# Nanobody design against an Acidimicrobiia Dabb family protein

Target, a Dabb family protein from Acidimicrobiia: MIHHVVMFRFRDGVTDDQVTGMHRAITAMPDAIDTIVEYRCGADLDLTDGTWDYALVGSFRTWDDYEVYRDHPVHQSILSDVISPLVAEKARVQFET

Starting nanobody, numbered sequentially like the target: QVQLVESGGGLVRTGGSLRLSCAASGSDSFYIATKWYRQAPGLQREWIATINIIGFAEYASSVEGRFTGSRENEETVYLYLNNLEPEDTAVYYCEVLDVLEAETYWGQGTQVTVSS

Predicted starting complex, target first:
Amino acid sequence: MIHHVVMFRFRDGVTDDQVTGMHRAITAMPDAIDTIVEYRCGADLDLTDGTWDYALVGSFRTWDDYEVYRDHPVHQSILSDVISPLVAEKARVQFET
Amino acid sequence: QVQLVESGGGLVRTGGSLRLSCAASGSDSFYIATKWYRQAPGLQREWIATINIIGFAEYASSVEGRFTGSRENEETVYLYLNNLEPEDTAVYYCEVLDVLEAETYWGQGTQVTVSS
């Protein structure tokens, strides 16, 4: 099982409504992309200092299945049209279980 | 099935303004952005604007500062064309991606003609 983990830090002035719209777009990905086994995402709880603003974890059976997701037109459109305008920084890690 | 209808085109003098609309219809649809393109006779279709569901708009350098997009709701987007020049004469198209169907849809286009 391949796990793809991403965290975002938002640009200055990003609103709660904008984050809600982004979250709605991100949560639609499993309906469009059949290789996603599990997909969890959400905004930071804002309970401790030093945290990032948003995270997602996607799970895939194989690396090839992750590549289908990575290159999928829906994923690319959400990334360029919705995520990229809001996000100042990304951090990523990928691990296997 | 999604249907897109562009409207609001017409004949206008140089320096004039128009409001285009892009209306999408279809059940069980989710659109994250509306993209505007134009095509002048004998040229390739040119991207000119993107208006997304989070309130951001992006413009091609050729129209930035003159054209403004706004979203009325999930189904309807406007494009305001200001300070029009003869070079803006083209058929204007909108495009949407239906995320749930993973399908791209185009309208039939609306003609904009700018006279000197």

All structures and outcomes here are model predictions, and none has been tested experimentally.

Round 1. The substitutions were Ile54 to Tyr in CDR2 and Val99 to Trp in CDR3. Ile54 had contacted target Gln18, Gly21, Val82 and Leu86, with a backbone hydrogen bond to Gln18, while Val99 only grazed the target. In a word, predicted binding was worse, and by far. The variant could not be placed reliably, leaving it unclear which larger side chain was responsible.

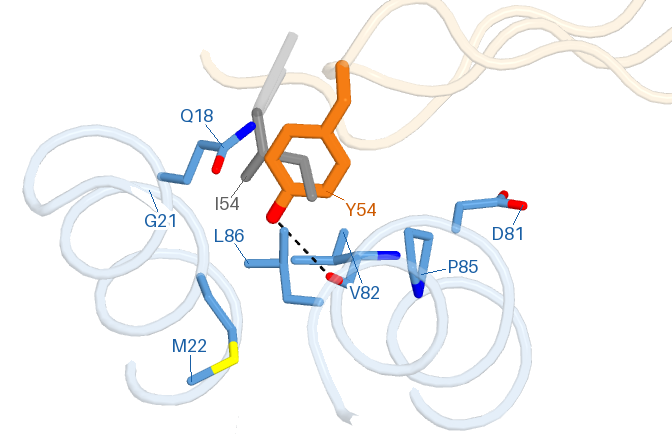
Ile54 to Tyr near target Gln18, Gly21, Val82 and Leu86, with the old side chain gray, the new one orange and target residues blue. These views use one predicted model apiece and draw its polar contacts as dashes; the text goes by what most predictions agree on, which may be fewer bonds.

Round 2. Lys35 to Met in CDR1 came with Ala102 to Gly in CDR3. Lys35 had formed a salt bridge with target Asp81, and Ala102 brushed target His72 and Val74. With both in place, the binder was predicted to fall far behind the current lead, still the starting design. No dependable binding mode emerged, plausibly because neutral methionine cannot supply the salt bridge.

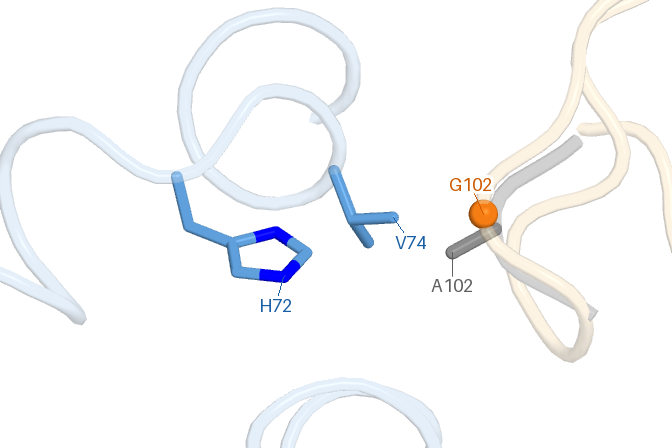
Ala102 to Gly, laid onto the earlier design's pose, beside target His72 and Val74.

Round 3. This round combined Phe30 to Met in CDR1, Ile53 to Val in CDR2 and Leu97 to Val in CDR3. Phe30 had rested on target Arg24, Ala25 and Ala28, Ile53 skimmed target Gly21 and Val82, and Leu97 met target Val74. The computed outcome against the current lead was a large loss. Placement became uncertain, perhaps because all three substitutions reduced hydrophobic bulk.

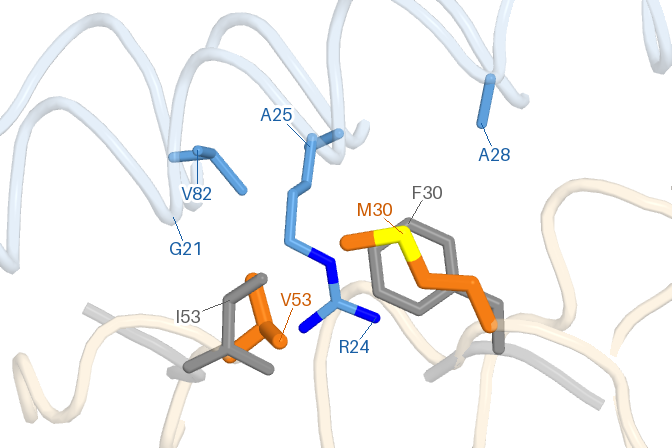
Phe30 to Met and Ile53 to Val, with target Gly21, Arg24, Ala25, Ala28 and Val82.

Round 4. Ile54 to Phe was paired with Leu100 to Tyr in CDR3. Ile54 had bridged the target's Gln18 and Val82 helices, while Leu100 hardly reached target Ala28 and Asp31. The short verdict was much better predicted binding, and this became the current lead. Phe54 lost the backbone hydrogen bond but kept its neighbors and added target Met22. Tyr100 settled on target Ala28, and Ile53 on target Val82. Flat rings probably covered the small helical residues more fully, though neither substitution was isolated.

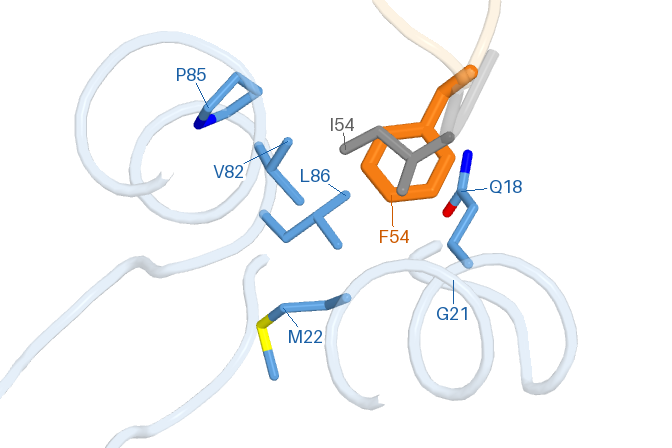
Ile54 to Phe among target Gln18, Gly21, Met22, Val82 and Leu86.

Round 5. Ile32 to Val in CDR1 accompanied Ile53 to Met. Ile32 had touched target Ser77, Ile78 and Val82, and Ile53 lay against target Gly21 and Val82. The variant was expected to outbind the current lead, and replaced it. Val32 retained only target Val82, while Met53 kept the same partners. Flexible methionine may have fitted better, but the contacts did not explain the gain.

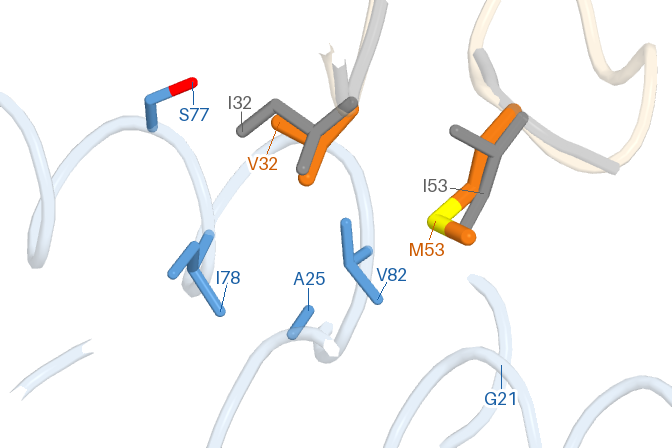
Ile32 to Val and Ile53 to Met, with target Gly21, Ser77, Ile78 and Val82.

Round 6. The substitutions were Phe56 to Ile in CDR2 and Leu97 to Phe. Phe56 had covered target Pro85 and Leu86, and Leu97 touched target Val74. The predicted outcome was a wash, so the current lead stayed. Phe97 added target Pro73 and Ser77, and Val99 reached target Ile78, but Ile56 kept only target Pro85 and Tyr100 left target Ala28. These shifts may have cancelled out.

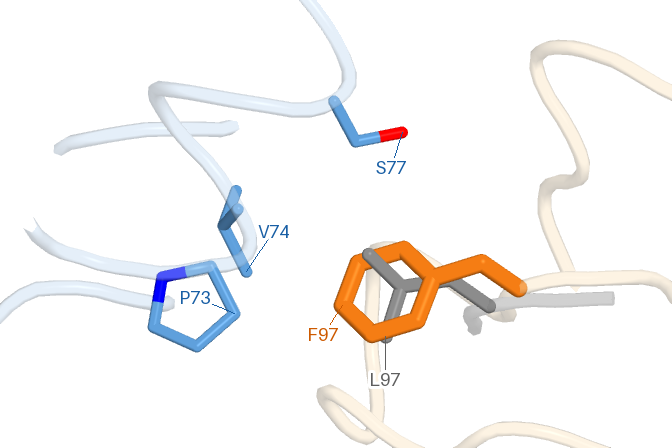
Leu97 to Phe beside target Pro73, Val74 and Ser77.

Round 7. Leu97 to Phe returned, now with Met53 to Ile. Leu97 had met target Val74, and Met53 lay on target Gly21 and Val82. Put simply, modelled binding was worse than the current lead's. Phe97 again spread over target Pro73, Val74 and Ser77, but Ile53 only grazed its partners and Lys35 lost its salt bridge to target Asp81. Those losses probably outweighed the ring's wider reach.

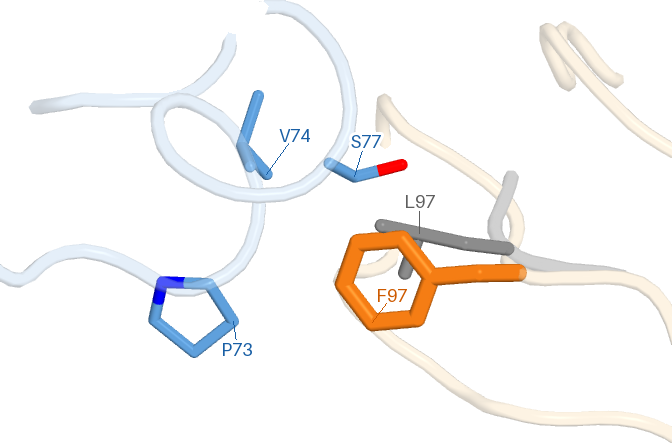
Leu97 to Phe with target Pro73, Val74 and Ser77.

Round 8. Phe30 to Tyr and Thr34 to Gln, both in CDR1, joined Phe56 to Ile. Phe30 had rested on target Arg24, Ala25 and Ala28, Thr34 had no lasting contact, and Phe56 covered target Pro85 and Leu86. With these in place, the binder was predicted to beat the current lead, and all three were carried forward. Tyr30 kept the ring's contacts and added a hydrogen bond to the backbone of target Ala25. That bond was a plausible, unisolated contributor, since Gln34 made no stable contact and Ile56 held only target Pro85.

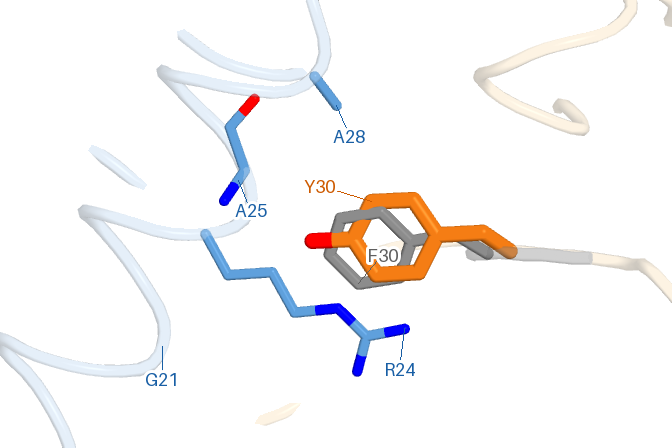
Phe30 to Tyr beside target Gly21, Arg24, Ala25 and Ala28.

Round 9. Tyr30 to Arg came with Phe54 to His. Tyr30 had lain along the target helix from Arg24 to Ala28, and Phe54 touched target Gln18, Gly21, Val82 and Leu86. The computed result against the current lead was a heavy loss. Arg30 found no stable partner, possibly repelled by target Arg24. His54 hydrogen-bonded to the backbone of target Val82 but left target Gly21, and Ile56 left target Pro85. The new bond apparently could not make up for the lost hydrophobic contact.

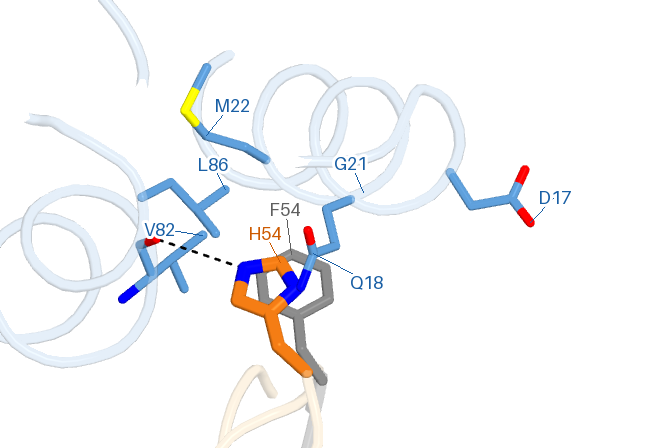
Phe54 to His among target Gln18, Gly21, Val82 and Leu86.

Round 10. This round combined Ala33 to Asp in CDR1, Val99 to Ala and Tyr100 to Thr. Ala33 had sat against target Asp81, Val99 was peripheral, and Tyr100 covered target Ala28 and Asp31. Summed up briefly, predicted binding was far worse than the current lead's. No reliable complex was found. Asp33 may have repelled target Asp81, and both other substitutions removed contact surface.

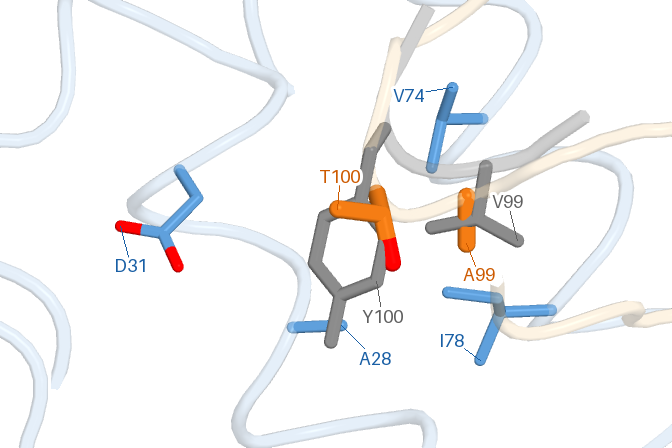
Val99 to Ala and Tyr100 to Thr, with target Ala28, Asp31, Val74 and Ile78.

Round 11. CDR2 received Thr50 to Arg, Phe54 to Tyr and Ile56 to Leu. Thr50 had brushed target Asp81, Phe54 spanned two target helices, and Ile56 touched target Pro85. The variant was predicted to underperform the current lead badly. Arg50 formed a salt bridge with target Asp81 while Lys35 lost its own, suggesting competition for one carboxylate. Tyr54 hydrogen-bonded to the backbone of target Val82 and reached target Pro85 but left target Gly21. Leu56 scarcely touched target Pro85.

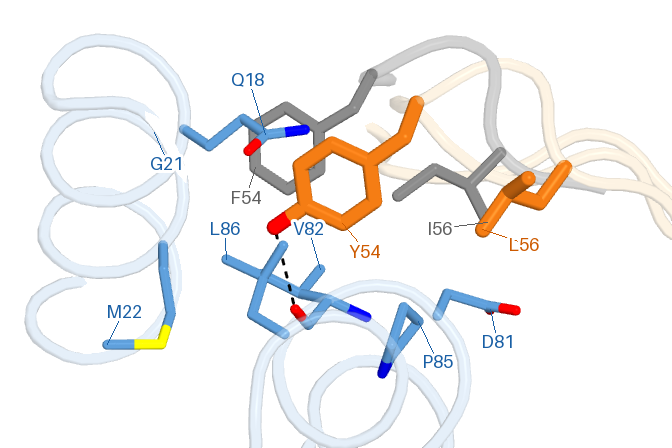
Phe54 to Tyr and Ile56 to Leu, with target Gln18, Gly21, Val82, Pro85 and Leu86.

Round 12. The substitutions were Tyr30 to Trp, Phe54 to Pro and Ile56 to Val. The old residues had contacted the target around Ala25, Gly21 and Pro85, respectively. Relative to the current lead, the modelled outcome was a large loss. The binder's position was unresolved. Proline may have distorted CDR2, and tryptophan lacks tyrosine's hydroxyl, but the causes could not be separated.

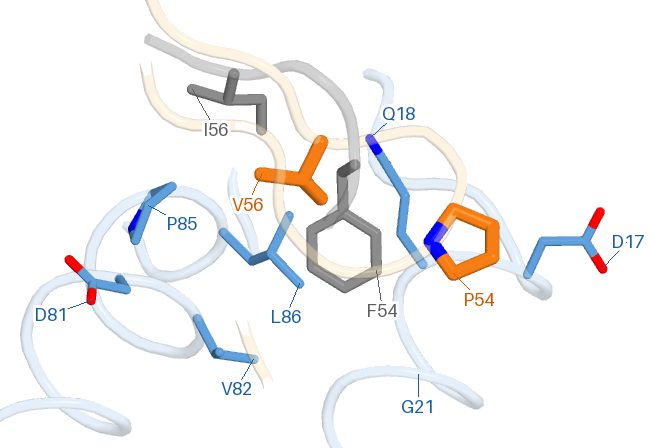
Phe54 to Pro and Ile56 to Val, with target Gln18, Gly21, Val82, Pro85 and Leu86.

Round 13. Val32 to His was paired with Asn52 to Gly in CDR2. Val32 had touched target Val82, and Asn52 hydrogen-bonded to the backbone of target Asp81. In short, expected binding was much worse than the current lead's. His32 hydrogen-bonded to target Ser77 and also reached target Ile78 and Asp81, but Gly52 made only slight contact. Losing the asparagine's bond, or crowding in a polar ring, may have cost more than was gained.

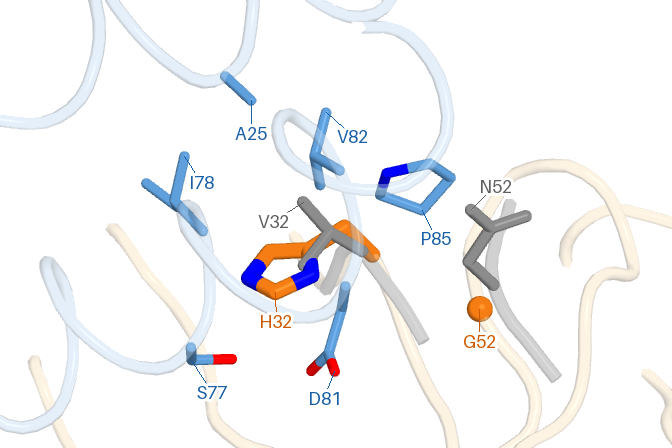
Val32 to His and Asn52 to Gly, with target Ser77, Ile78, Asp81 and Val82.

Round 14. Phe54 to Ser came with Tyr100 to Gly. Phe54 had covered target Gln18, Gly21, Val82 and Leu86, and Tyr100 target Ala28 and Asp31. With both in place, the binder was predicted to trail the current lead by a wide margin. Ser54 only brushed target Gln18, Gly100 had no lasting contact, and the binder shifted, with Met53 losing both partners. The two rings had probably helped hold its orientation.

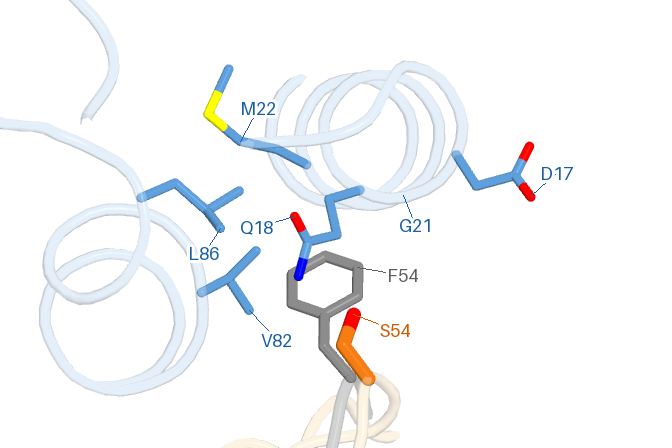
Phe54 to Ser among target Gln18, Gly21, Val82 and Leu86.

Round 15. Tyr30 to Asp accompanied Tyr100 to Phe. Tyr30 had contacted target Arg24, Ala25 and Ala28, and Tyr100 target Ala28 and Asp31. The predicted outcome against the current lead was a loss. Phe100 kept both partners, whereas Asp30 held none, even with positively charged target Arg24 nearby. The missing ring at binder position 30 was therefore the likelier cause.

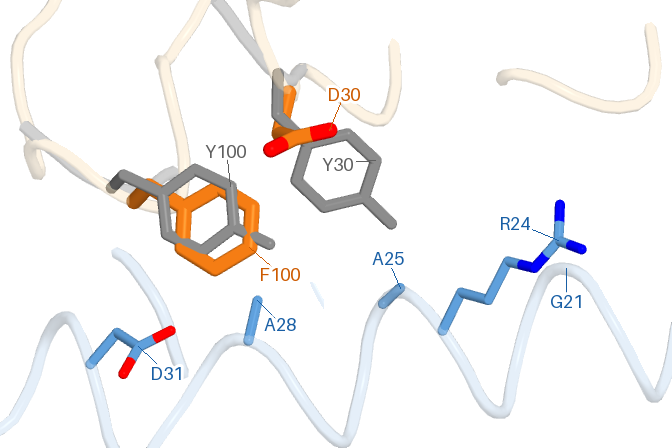
Tyr100 to Phe and Tyr30 to Asp, with target Arg24, Ala25, Ala28 and Asp31.

Round 16. The substitutions were Val32 to Thr and Phe54 to Tyr. Both old residues had touched target Val82, with Phe54 also reaching target Gln18, Gly21 and Leu86. In a word, computed binding was worse than the current lead's. Thr32 kept its contact, but Tyr54 again traded target Gly21 for a hydrogen bond to the backbone of target Val82, and Ile56 left target Pro85. The hydroxyl may have drawn the ring out of position.

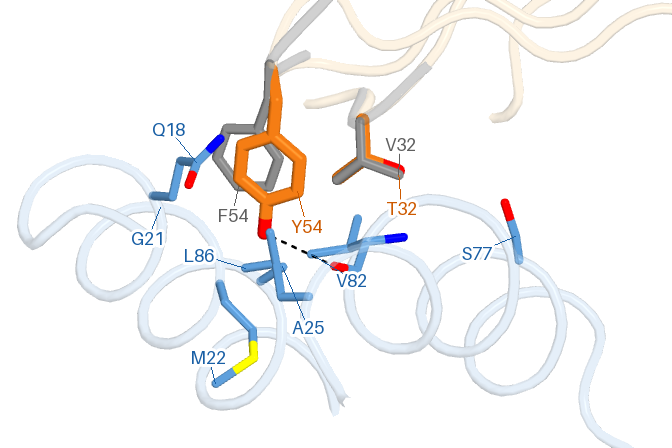
Phe54 to Tyr and Val32 to Thr, with target Gln18, Gly21, Val82 and Leu86.

The best design overall came from round 8, carrying the substitutions of rounds 4, 5 and 8. It was predicted to bind far better than the start, with a confidently modelled interface.

Final nanobody: QVQLVESGGGLVRTGGSLRLSCAASGSDSYYVAQKWYRQAPGLQREWIATINMFGIAEYASSVEGRFTGSRENEETVYLYLNNLEPEDTAVYYCEVLDVYEAETYWGQGTQVTVSS

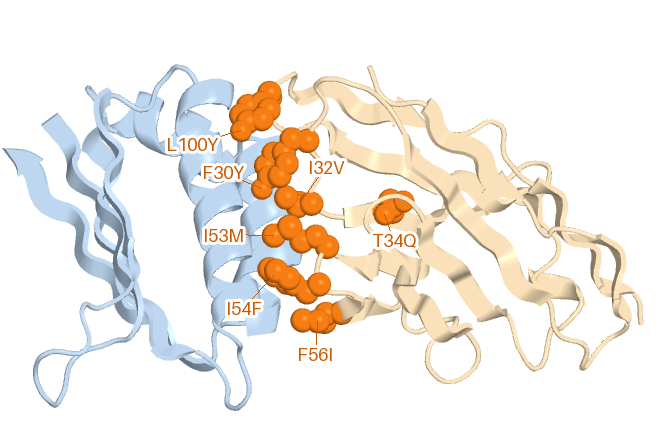
The whole final complex, with the target pale blue, the binder pale orange and side chains that differ from the start as orange spheres.

The predictions favored hydrophobic coverage of the target's helices, supported by a few polar anchors. Binder Phe54 spanned target Gln18, Gly21, Val82 and Leu86, beside flexible Met53 and small, nonpolar Val32. Binder positions 30 and 100 suited aromatic rings, with Tyr30 bonding to the backbone of target Ala25 and Tyr100 covering target Ala28 and Asp31. Target Asp81 was best met by the binder's Lys35 salt bridge, Asn52 hydrogen bond and small, neutral Ala33. At the edges, binder Ile56 and Leu97 sufficed for target Pro85 and Val74.

The predictions disfavored charge at binder position 30, polar residues or proline at 54, an acid at 33, a competing arginine at 50, and removal of Lys35 or Asn52. Because substitutions always came in groups, each of these preferences remains an inference.